The surface this binder covers belongs to a nucleotidyltransferase from Nevskiales; the sequence used may be only one domain of it. The site is a mixed patch: strands with a greasy stretch, flanked by loops that expose backbone and are dotted with acidic side chains. The binder is a 78-residue minibinder. Every structure and every outcome below is computed; none of these proteins has been made, and no binding has been measured.

Target sequence: MGKRAIGFQREIVAEAARLICEERLTDYRLAKQKAAERLGLSARSQMPENALIHEAVIEYQRLFGGAEYAEHLQALRRTAVRAMKLLAEFTPRLVGATVTGATTDAHLVRLHGFADKPEMLDMFLQNRNIPYETSDRRYRYPDGRIDDVPTCEFLAGEIGVEIAMFPVEDLRRAPLSPHDGLPMKRLTLEQAERLAEEPIDIAS

Starting binder sequence: NRRAFLFDIRRDLVRLRRARNRQMIRFWYRYILRQIRRYAERNGIDVDFDDFDYDNLEDRSARSALRRLRRLLRRVLR

This is the structural model for those sequences.
Amino acid sequence: MGKRAIGFQREIVAEAARLICEERLTDYRLAKQKAAERLGLSARSQMPENALIHEAVIEYQRLFGGAEYAEHLQALRRTAVRAMKLLAEFTPRLVGATVTGATTDAHLVRLHGFADKPEMLDMFLQNRNIPYETSDRRYRYPDGRIDDVPTCEFLAGEIGVEIAMFPVEDLRRAPLSPHDGLPMKRLTLEQAERLAEEPIDIAS
Amino acid sequence: NRRAFLFDIRRDLVRLRRARNRQMIRFWYRYILRQIRRYAERNGIDVDFDDFDYDNLEDRSARSALRRLRRLLRRVLR
Repeated sequence: MGKRAIGFQREIVAEAARLICEERLTDYRLAKQKAAERLGLSARSQMPENALIHEAVIEYQRLFGGAEYAEHLQALRRTAVRAMKLLAEFTPRLVGATVTGATTDAHLVRLHGFADKPEMLDMFLQNRNIPYETSDRRYRYPDGRIDDVPTCEFLAGEIGVEIAMFPVEDLRRAPLSPHDGLPMKRLTLEQAERLAEEPIDIAS
Repeated sequence: NRRAFLFDIRRDLVRLRRARNRQMIRFWYRYILRQIRRYAERNGIDVDFDDFDYDNLEDRSARSALRRLRRLLRRVLR
């Protein structure tokens, strides 16, 4: 890779991270595309890997996010713990940006839940009079399997919680992270509780 | 029915008005929009809901979101 190509990737990474943090984009692919467009780079430019953007978002927030970033991430992690306790019968696991710290105020808590039938979560929420929305999320697995997994989204106070409902047999098999292509880290309640107690690193 | 729908919608509009952040505004707006759509479908009311999609709003404040949903309701309840 030539020096010009490396320079373009670095510029795209920095601008994509800025767009995510300043303009509240949550889709890394869209952020890269908008970054390249704003920088006047051709559609043929090689796009940087999402892992670089993920790291850049964390560093951006560490340097410029300040107390607001830290307070929001702490609120997300504490909310995740409360939601996981509520949803205990679904063996909840914490995933995504709340785990890694690559968050803005546009991010929700993301959980994976497990049940024999996904509509068990719908019934659970309905029986408790919890308003919710439904959707799907696509997951890729190490063996090449692709599933559209049903999701529910609800509010836990001021913070949104999305839970994707997997078959019980998938508890042992995590789908791939879109960032690095490795199995997603899935935190148990105990691990999420420890995470929620950790201080958040920011520049003074 | 119409009376029950209006009771639920008014309650949910209060929830939107009291939303304190963008996530709450997005959630209640989409939730209320879906209830209005279901009501319109059950009653054979033909309204174009695409103009009201949350992602198409220029101003995503609670006040603007409320104005938009109230306009939609006036069309649906006419």

On the target, the strand residues are E133, E153, F154, L155, I159 and G160. Around them lie the loop residues R24, D105, A106, H107, L108, P131, Y132, G157 and E158, with E23 on a nearby helix.

The binder meets this patch mostly with its second helix. Binder F27 sits in the middle, against target P131, Y132, E133, E153, F154 and L155, and binder W28 and Y31 lie beside it. Binder R26 and R30 form salt bridges with target E153, and R34 does so with E133. At the start of the helix, binder R20, N21, Q23 and M24 face E158 and the nearby loops. Each design below changes the current lead, the best design so far.

## Design 1: N21S + R22Y + M24Q

Three neighboring binder residues change at the start of the second helix and the loop before it. N21 hydrogen-bonds to the backbone of target E158, R22 has no steady contact, and M24 packs against L155 and E158. With all three substitutions, the binder is more likely to bind, by the model, and becomes the current lead. S21 keeps the hydrogen bond, Y22 now lies against target R24, D105 and A106, and Q24 adds a hydrogen bond to the backbone of G157. A likely reason is that Q24 offers polar groups where methionine had none, while Y22 brings an aromatic ring to an idle position. The three shares cannot be separated.

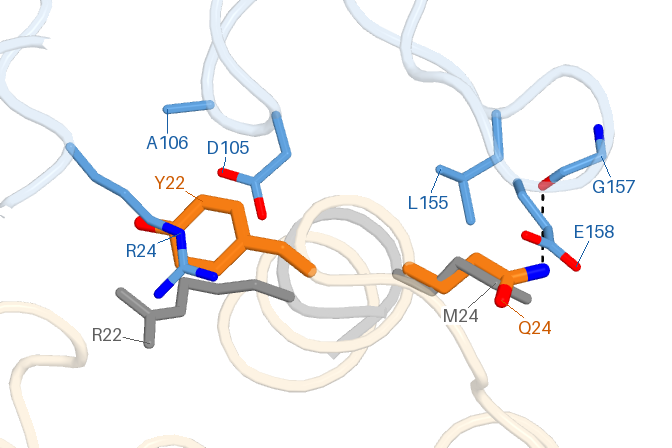
Substitutions R22Y and M24Q near target R24, D105, A106, L155, G157 and E158, with old side chains in gray, new ones in orange and target residues in blue. The close-ups each come from a single predicted structure, whose polar contacts are dashed; the text counts only contacts that most of the models share.

## Design 2: Y22G + Q23I + F27M

This design alters three helix positions. Y22 covers target R24, D105 and A106; Q23 hydrogen-bonds to the backbone of D105 and A106; F27 fills the center of the patch. The combination is predicted to destabilize the complex strongly, so the lead stands. The model gives no trustworthy placement for the new side chains, and their contacts cannot be read. The changes remove a ring at 22, a polar group at 23 and another ring at 27, any of which may contribute.

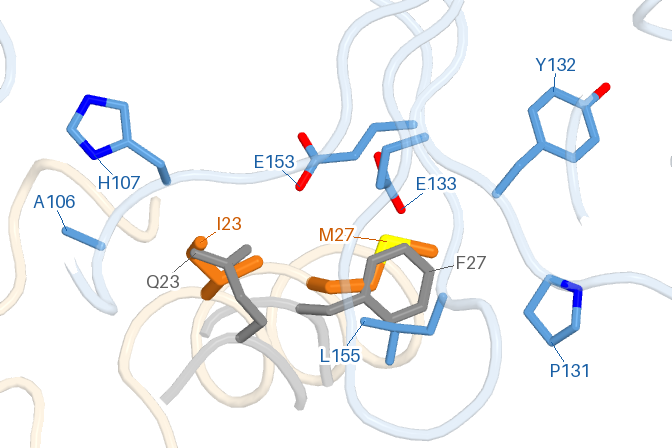
Substitutions Q23I and F27M near target A106, H107, P131, Y132, E133, E153 and L155.

## Design 3: W28L

Here one residue changes alone. W28 sits on the second helix and packs against target P131 and L155. With leucine in its place, the binder is less likely to bind, by the model, and the lead is kept. L28 still reaches L155 but loses P131. The smaller, non-aromatic side chain probably covers too little of this greasy edge, and because nothing else changes, the loss belongs to this substitution.

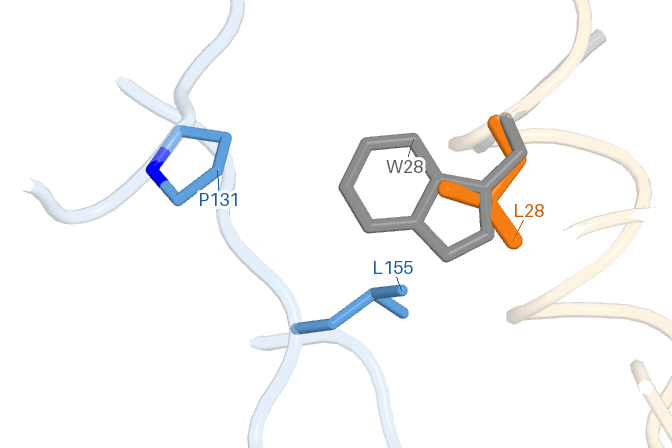
Substitution W28L beside target P131 and L155.

## Design 4: Q23V + Q24N + Y31D

Q23 hydrogen-bonds to the backbone of target D105 and A106. Q24 does the same with G157 and also packs on L155 and E158. Y31, further along the helix, rests on P131, Y132 and E133. Changing all three makes binding much less likely, by the model, and the lead does not move. No reliable pose emerges, so new contacts are unknown. One plausible contributor is D31, which would put a negative charge where a ring had been, close to target E133.

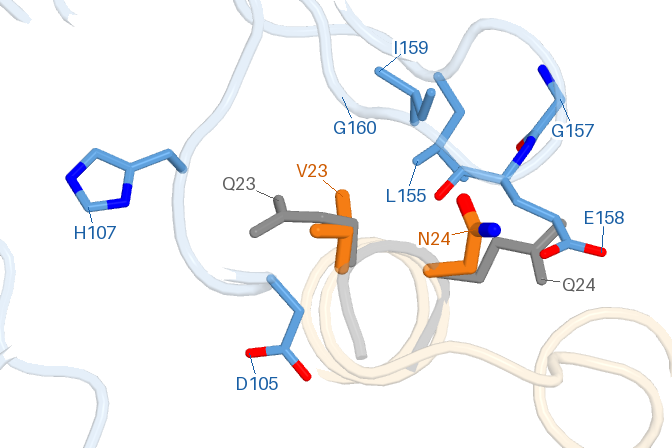
Substitutions Q23V and Q24N, laid onto the earlier design's pose, near target D105, H107, L155, G157, E158, I159 and G160.

## Design 5: R20W + R30L + Y31F

In the lead, R20 forms a salt bridge with target E158 and R30 forms one with E153, while Y31 packs on P131, Y132 and E133. The triple substitution is predicted to destabilize the complex, and the lead remains. W20 lies against E158 without a charge to pair with it, L30 only grazes E133, and F31 keeps P131 and E133 but not Y132. Losing two positive charges opposite acidic residues is a likely cause, though the design does not show which change matters most.

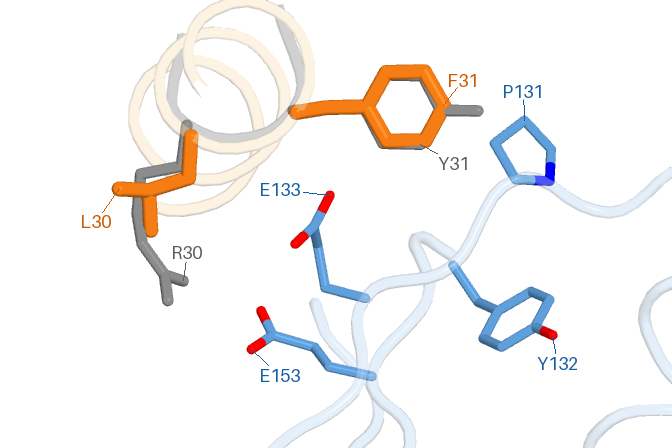
Substitutions R30L and Y31F near target P131, Y132, E133 and E153.

## Design 6: R20E + Q23H + F27L

This set touches the R20 salt bridge with target E158, the Q23 hydrogen bonds to the backbone of D105 and A106, and the central F27. Binding becomes much less likely, by the model, so the lead holds. H23 actually gains neighbors, packing on A106, H107, L108 and G160. Against that, E20 sits near E158 with the same charge, and L27 no longer reaches P131, Y132 or E133. Repulsion at 20 and lost coverage at 27 could both weigh here; the extra contacts at 23 do not make up for them.

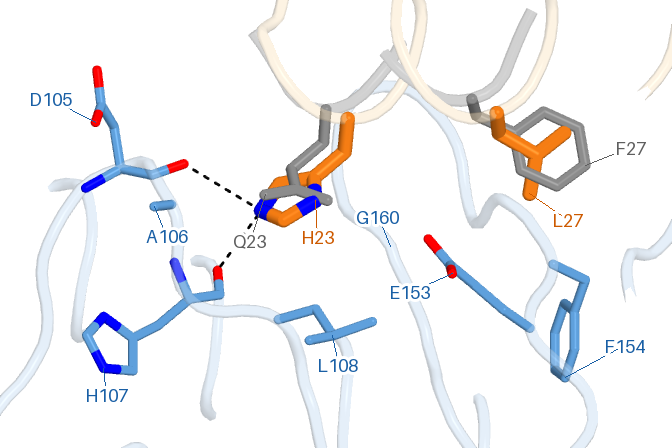
Substitutions Q23H and F27L near target D105, A106, H107, L108, E153, F154 and G160.

## Design 7: S21K + Y22D + Q23N

Three adjacent residues change. S21 hydrogen-bonds to the backbone of target E158, Y22 packs on R24, D105 and A106, and Q23 hydrogen-bonds to the backbone of D105 and A106. Together the substitutions are predicted to destabilize the complex severely, and the lead stays. K21 still lies on E158, D22 pairs with R24 in a new salt bridge, and N23 bonds to the backbone of H107. Binder Q24 also loses its contacts with G157. The new salt bridge evidently does not rescue the group, perhaps because aspartate lacks the tyrosine's broad ring.

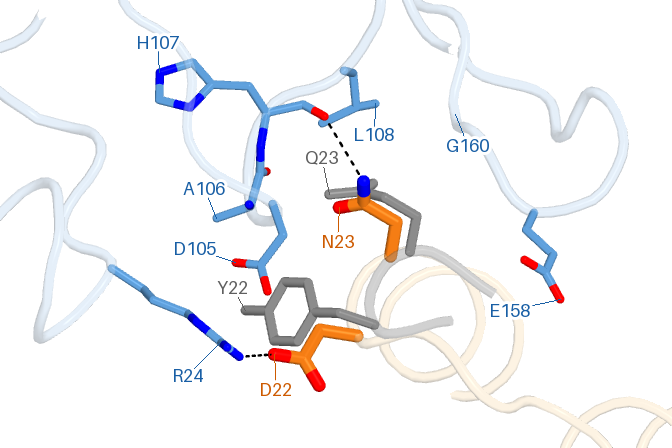
Substitutions Y22D and Q23N near target R24, D105, A106, H107, L108, E158 and G160.

## Design 8: S21A

S21, in the loop before the helix, packs on target E158 and hydrogen-bonds to its backbone. Replacing it with alanine leaves the prediction essentially unchanged, and the lead is retained. A21 still packs on E158 but has no hydroxyl for the hydrogen bond. That bond therefore seems to add little to the predicted binding.

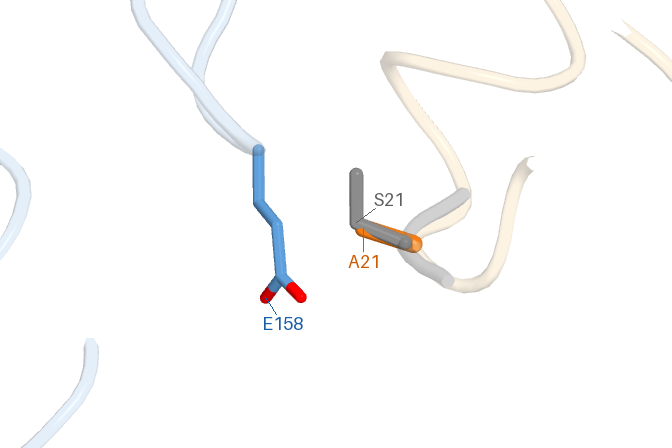
Substitution S21A beside target E158.

## Design 9: Y22D + F27Y + R30N

Y22 covers target R24, D105 and A106, F27 fills the center, and R30 holds a salt bridge with E153. Changing all three makes the binder far less likely to bind, by the model, so the lead is not replaced. With no dependable pose, the new contacts stay unknown. R30N removes a positive charge facing an acid, and F27Y adds a hydroxyl at a crowded position; either may hurt.

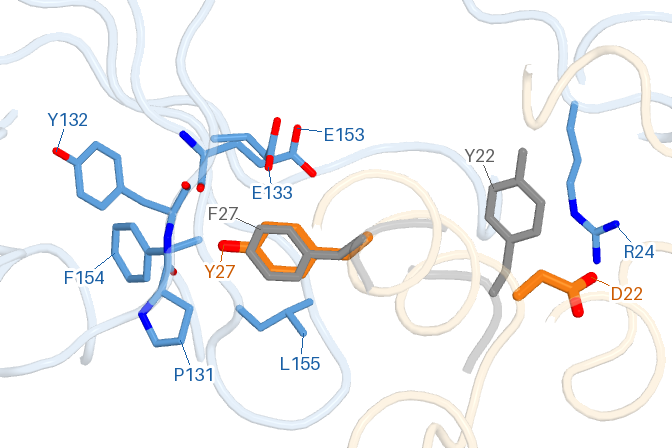
Substitutions Y22D and F27Y, laid onto the earlier design's pose, near target R24, P131, Y132, E133, E153, F154 and L155.

## Design 10: S21D + Q23M + F27W

S21 and Q23 both hydrogen-bond to target backbone, at E158 and at D105 and A106 respectively, and F27 packs across the central patch. The combined design is predicted to destabilize the complex heavily, leaving the lead in place. Again the model commits to no pose. D21 would bring a negative charge toward E158, M23 cannot replace the side-chain hydrogen bonds, and W27 is bulkier than the ring it replaces, so the cause stays open.

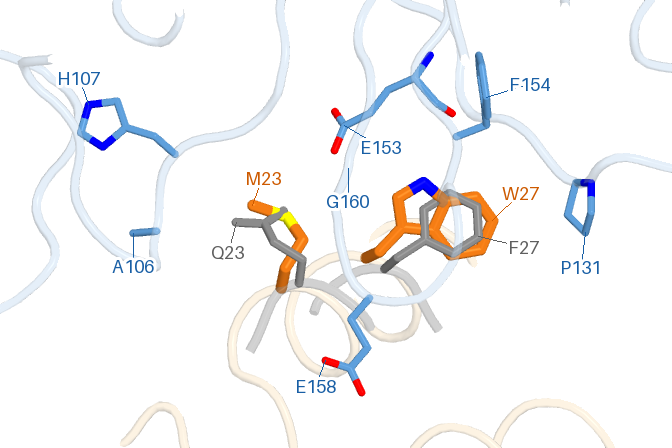
Substitutions Q23M and F27W near target A106, H107, P131, E153, F154, E158 and G160.

## Design 11: N1M + Q23R + F27K

N1, at the chain's start, has no steady target contact. Q23 hydrogen-bonds to the backbone of target D105 and A106, and F27 occupies the center. This combination is much less likely to bind, by the model, and the lead persists. The placement is too uncertain to interpret. The likeliest culprit is K27, which swaps a greasy ring for a flexible charged chain beside F154 and L155, but the test does not isolate it.

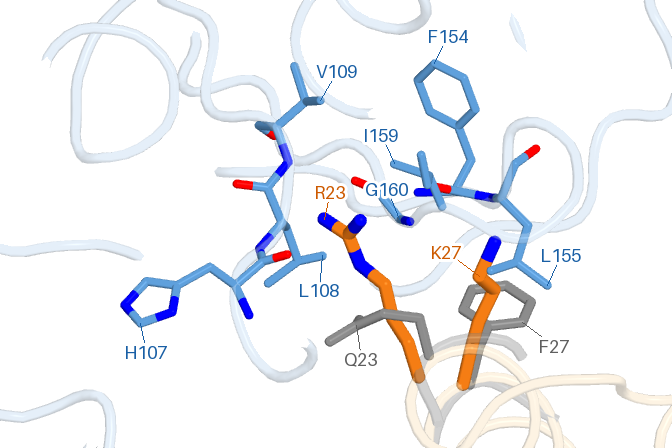
Substitutions Q23R and F27K, laid onto the earlier design's pose, near target H107, L108, V109, F154, L155, I159 and G160.

## Design 12: Q23N

Now position 23 changes alone. Q23 hydrogen-bonds to the backbone of target D105 and A106. With asparagine there, the complex is predicted to be more stable, and this design becomes the current lead. N23 bonds instead to the backbone of H107 and G160 and packs on I159 and G160. The shorter side chain keeps its polar amide and probably suits this spot better, and here the gain can be credited to one substitution.

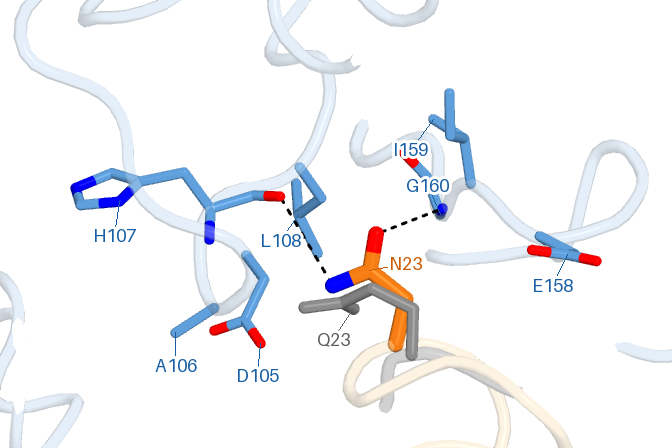
Substitution Q23N near target D105, A106, H107, L108, E158, I159 and G160.

## Design 13: F7R

F7 lies on the first helix and has no steady contact with the target. Changing it to arginine makes no real difference to predicted binding, and the lead is kept. R7 finds no target partner either, which fits the flat result.

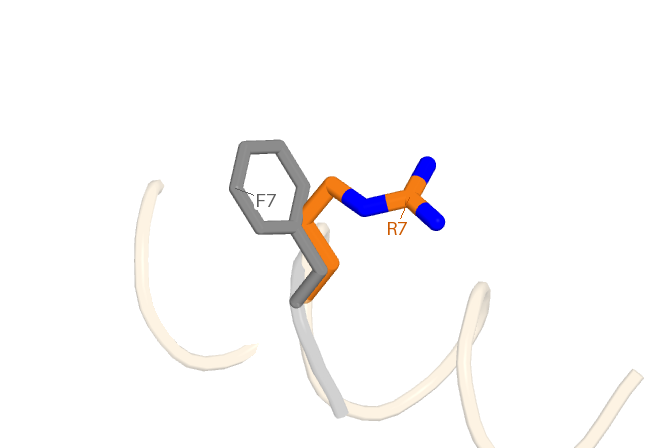
Substitution F7R on the binder's first helix, with no target residue close enough to draw.

## Design 14: R20Q + F27Y + R60Q

In the current lead, R20 only brushes target E158 and R60, in a loop, only brushes E23 and R24. F27 still spans the center. The triple substitution is predicted to destabilize the complex greatly, so the lead stands. Y27 hydrogen-bonds to the backbone of P131 and Y132 but loses its packing on P131 and F154. Nearby, W28 and Y31 also lose P131. Since 20 and 60 contribute little contact, F27Y is the main suspect, perhaps because its polar hydroxyl disturbs greasy packing.

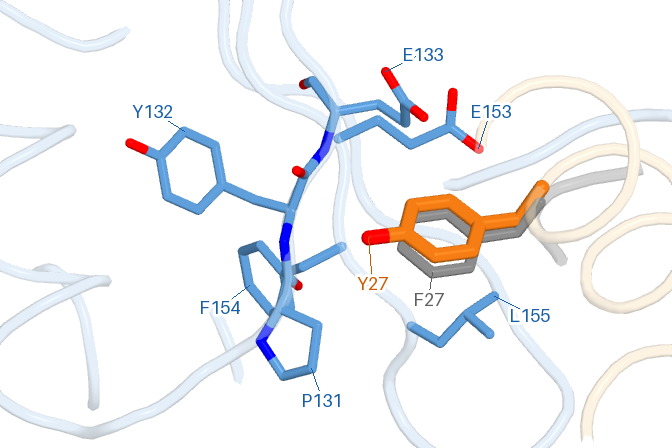
Substitution F27Y near target P131, Y132, E133, E153, F154 and L155.

## Design 15: N56P

N56 is a loop residue without steady target contact. Proline in its place leaves the predicted binding about where it was, and the lead is unchanged. P56 just grazes target R24, while binder R60 now sits near R24, positive beside positive. Neither shift appears to matter much.

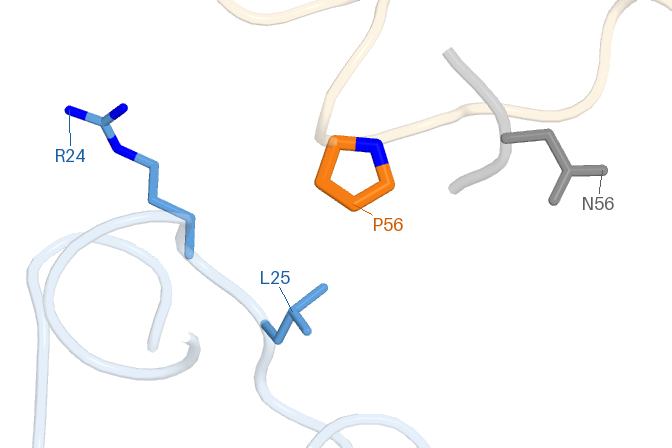
Substitution N56P near target R24 and L25, with the old binder laid onto the new pose.

## Design 16: L6V + D8Q + N23Q

L6 and D8, on the first helix, have no steady target contact. N23 hydrogen-bonds to the backbone of target H107 and G160 and packs on I159 and G160. With all three changed, the binder is less likely to bind, by the model, and the lead remains. V6 and Q8 stay out of contact, while Q23 returns to the backbone of D105 and A106. Losing the asparagine's contacts is the likeliest explanation, in line with design 12, though the first-helix changes are not ruled out.

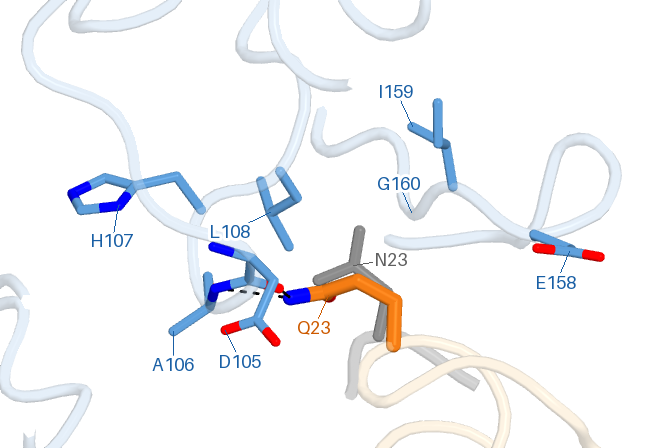
Substitution N23Q near target D105, A106, H107, L108, E158, I159 and G160.

## Design 17: Y22D + W28F + Y31F

Y22 packs on target R24 and A106, W28 on P131 and L155, and Y31 on P131 and E133. The combination is predicted to destabilize the complex sharply, and the lead is retained. D22 gains a salt bridge with R24, but F28 and F31 both let go of P131. Weaker cover over that proline may explain part of the loss; the shares remain unresolved.

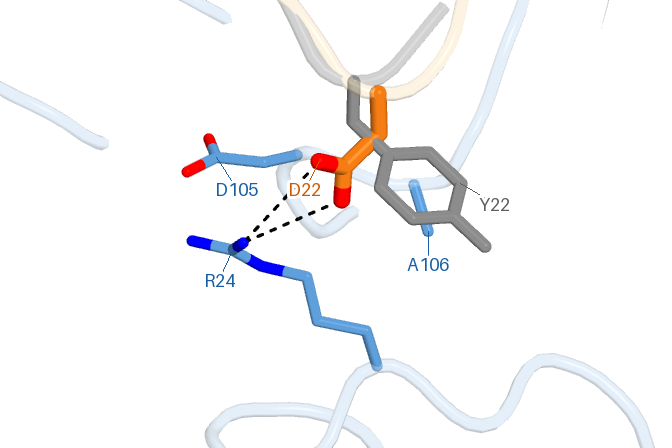
Substitution Y22D near target R24, D105 and A106.

## Design 18: R42Q

R42 is on the second helix, beyond the part that meets the target, and has no steady contact. Glutamine there gives a prediction on par with the lead, which is kept. Q42 touches nothing on the target either, so a neutral result is unsurprising.

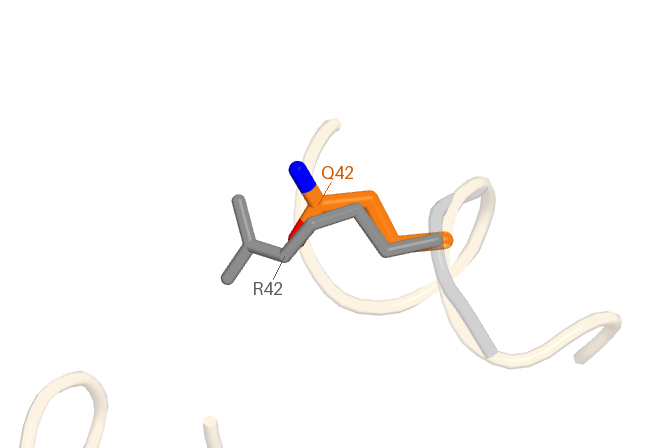
Substitution R42Q on the binder's second helix, with no target residue close enough to draw.

## The final design

The best design overall is the one from design 12, carrying N21S + R22Y + Q23N + M24Q relative to the start. It is more likely to bind than the starting binder, by the model, and its predicted interface is confident.

Final binder sequence: NRRAFLFDIRRDLVRLRRARSYNQIRFWYRYILRQIRRYAERNGIDVDFDDFDYDNLEDRSARSALRRLRRLLRRVLR

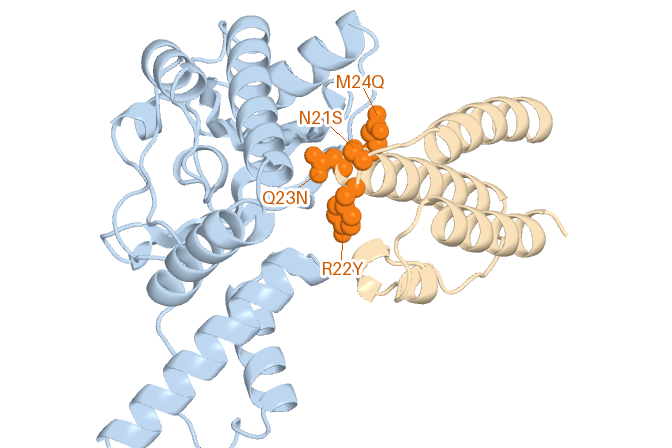
The whole final complex, with the target in pale blue, the binder in pale orange and the side chains that differ from the start as orange spheres.

## What this target wants from a binder

The predictions favor a helix with an aromatic center. At binder 27, phenylalanine is the residue to keep: methionine, leucine, tyrosine, tryptophan and lysine all appear in much weaker designs, though always alongside other changes. At 28, tryptophan is favored to cover target P131 and L155, and leucine alone is worse. Tyrosine at 31 looks useful, but its replacements were never tested alone.

Position 23 favors a short polar side chain that reaches the backbone of H107 and G160. Asparagine has the clearest support, since it helps alone. Glutamine at 24 and tyrosine at 22 arrived together in a better design, so their separate worth is unproven. Aspartate at 22 occurs only in much weaker combinations, even when it pairs with target R24. Position 21 tolerates alanine.

Target E133, E153 and E158 make positive charge sensible at binder 26, 30 and 34, and perhaps 20. Designs that drop the charge at 30 fare worse, but never through that change alone; 26 and 34 were not varied. It seems wise to avoid acidic side chains facing these glutamates, and to expect little from changes at positions that do not touch the target, such as 7 and 42.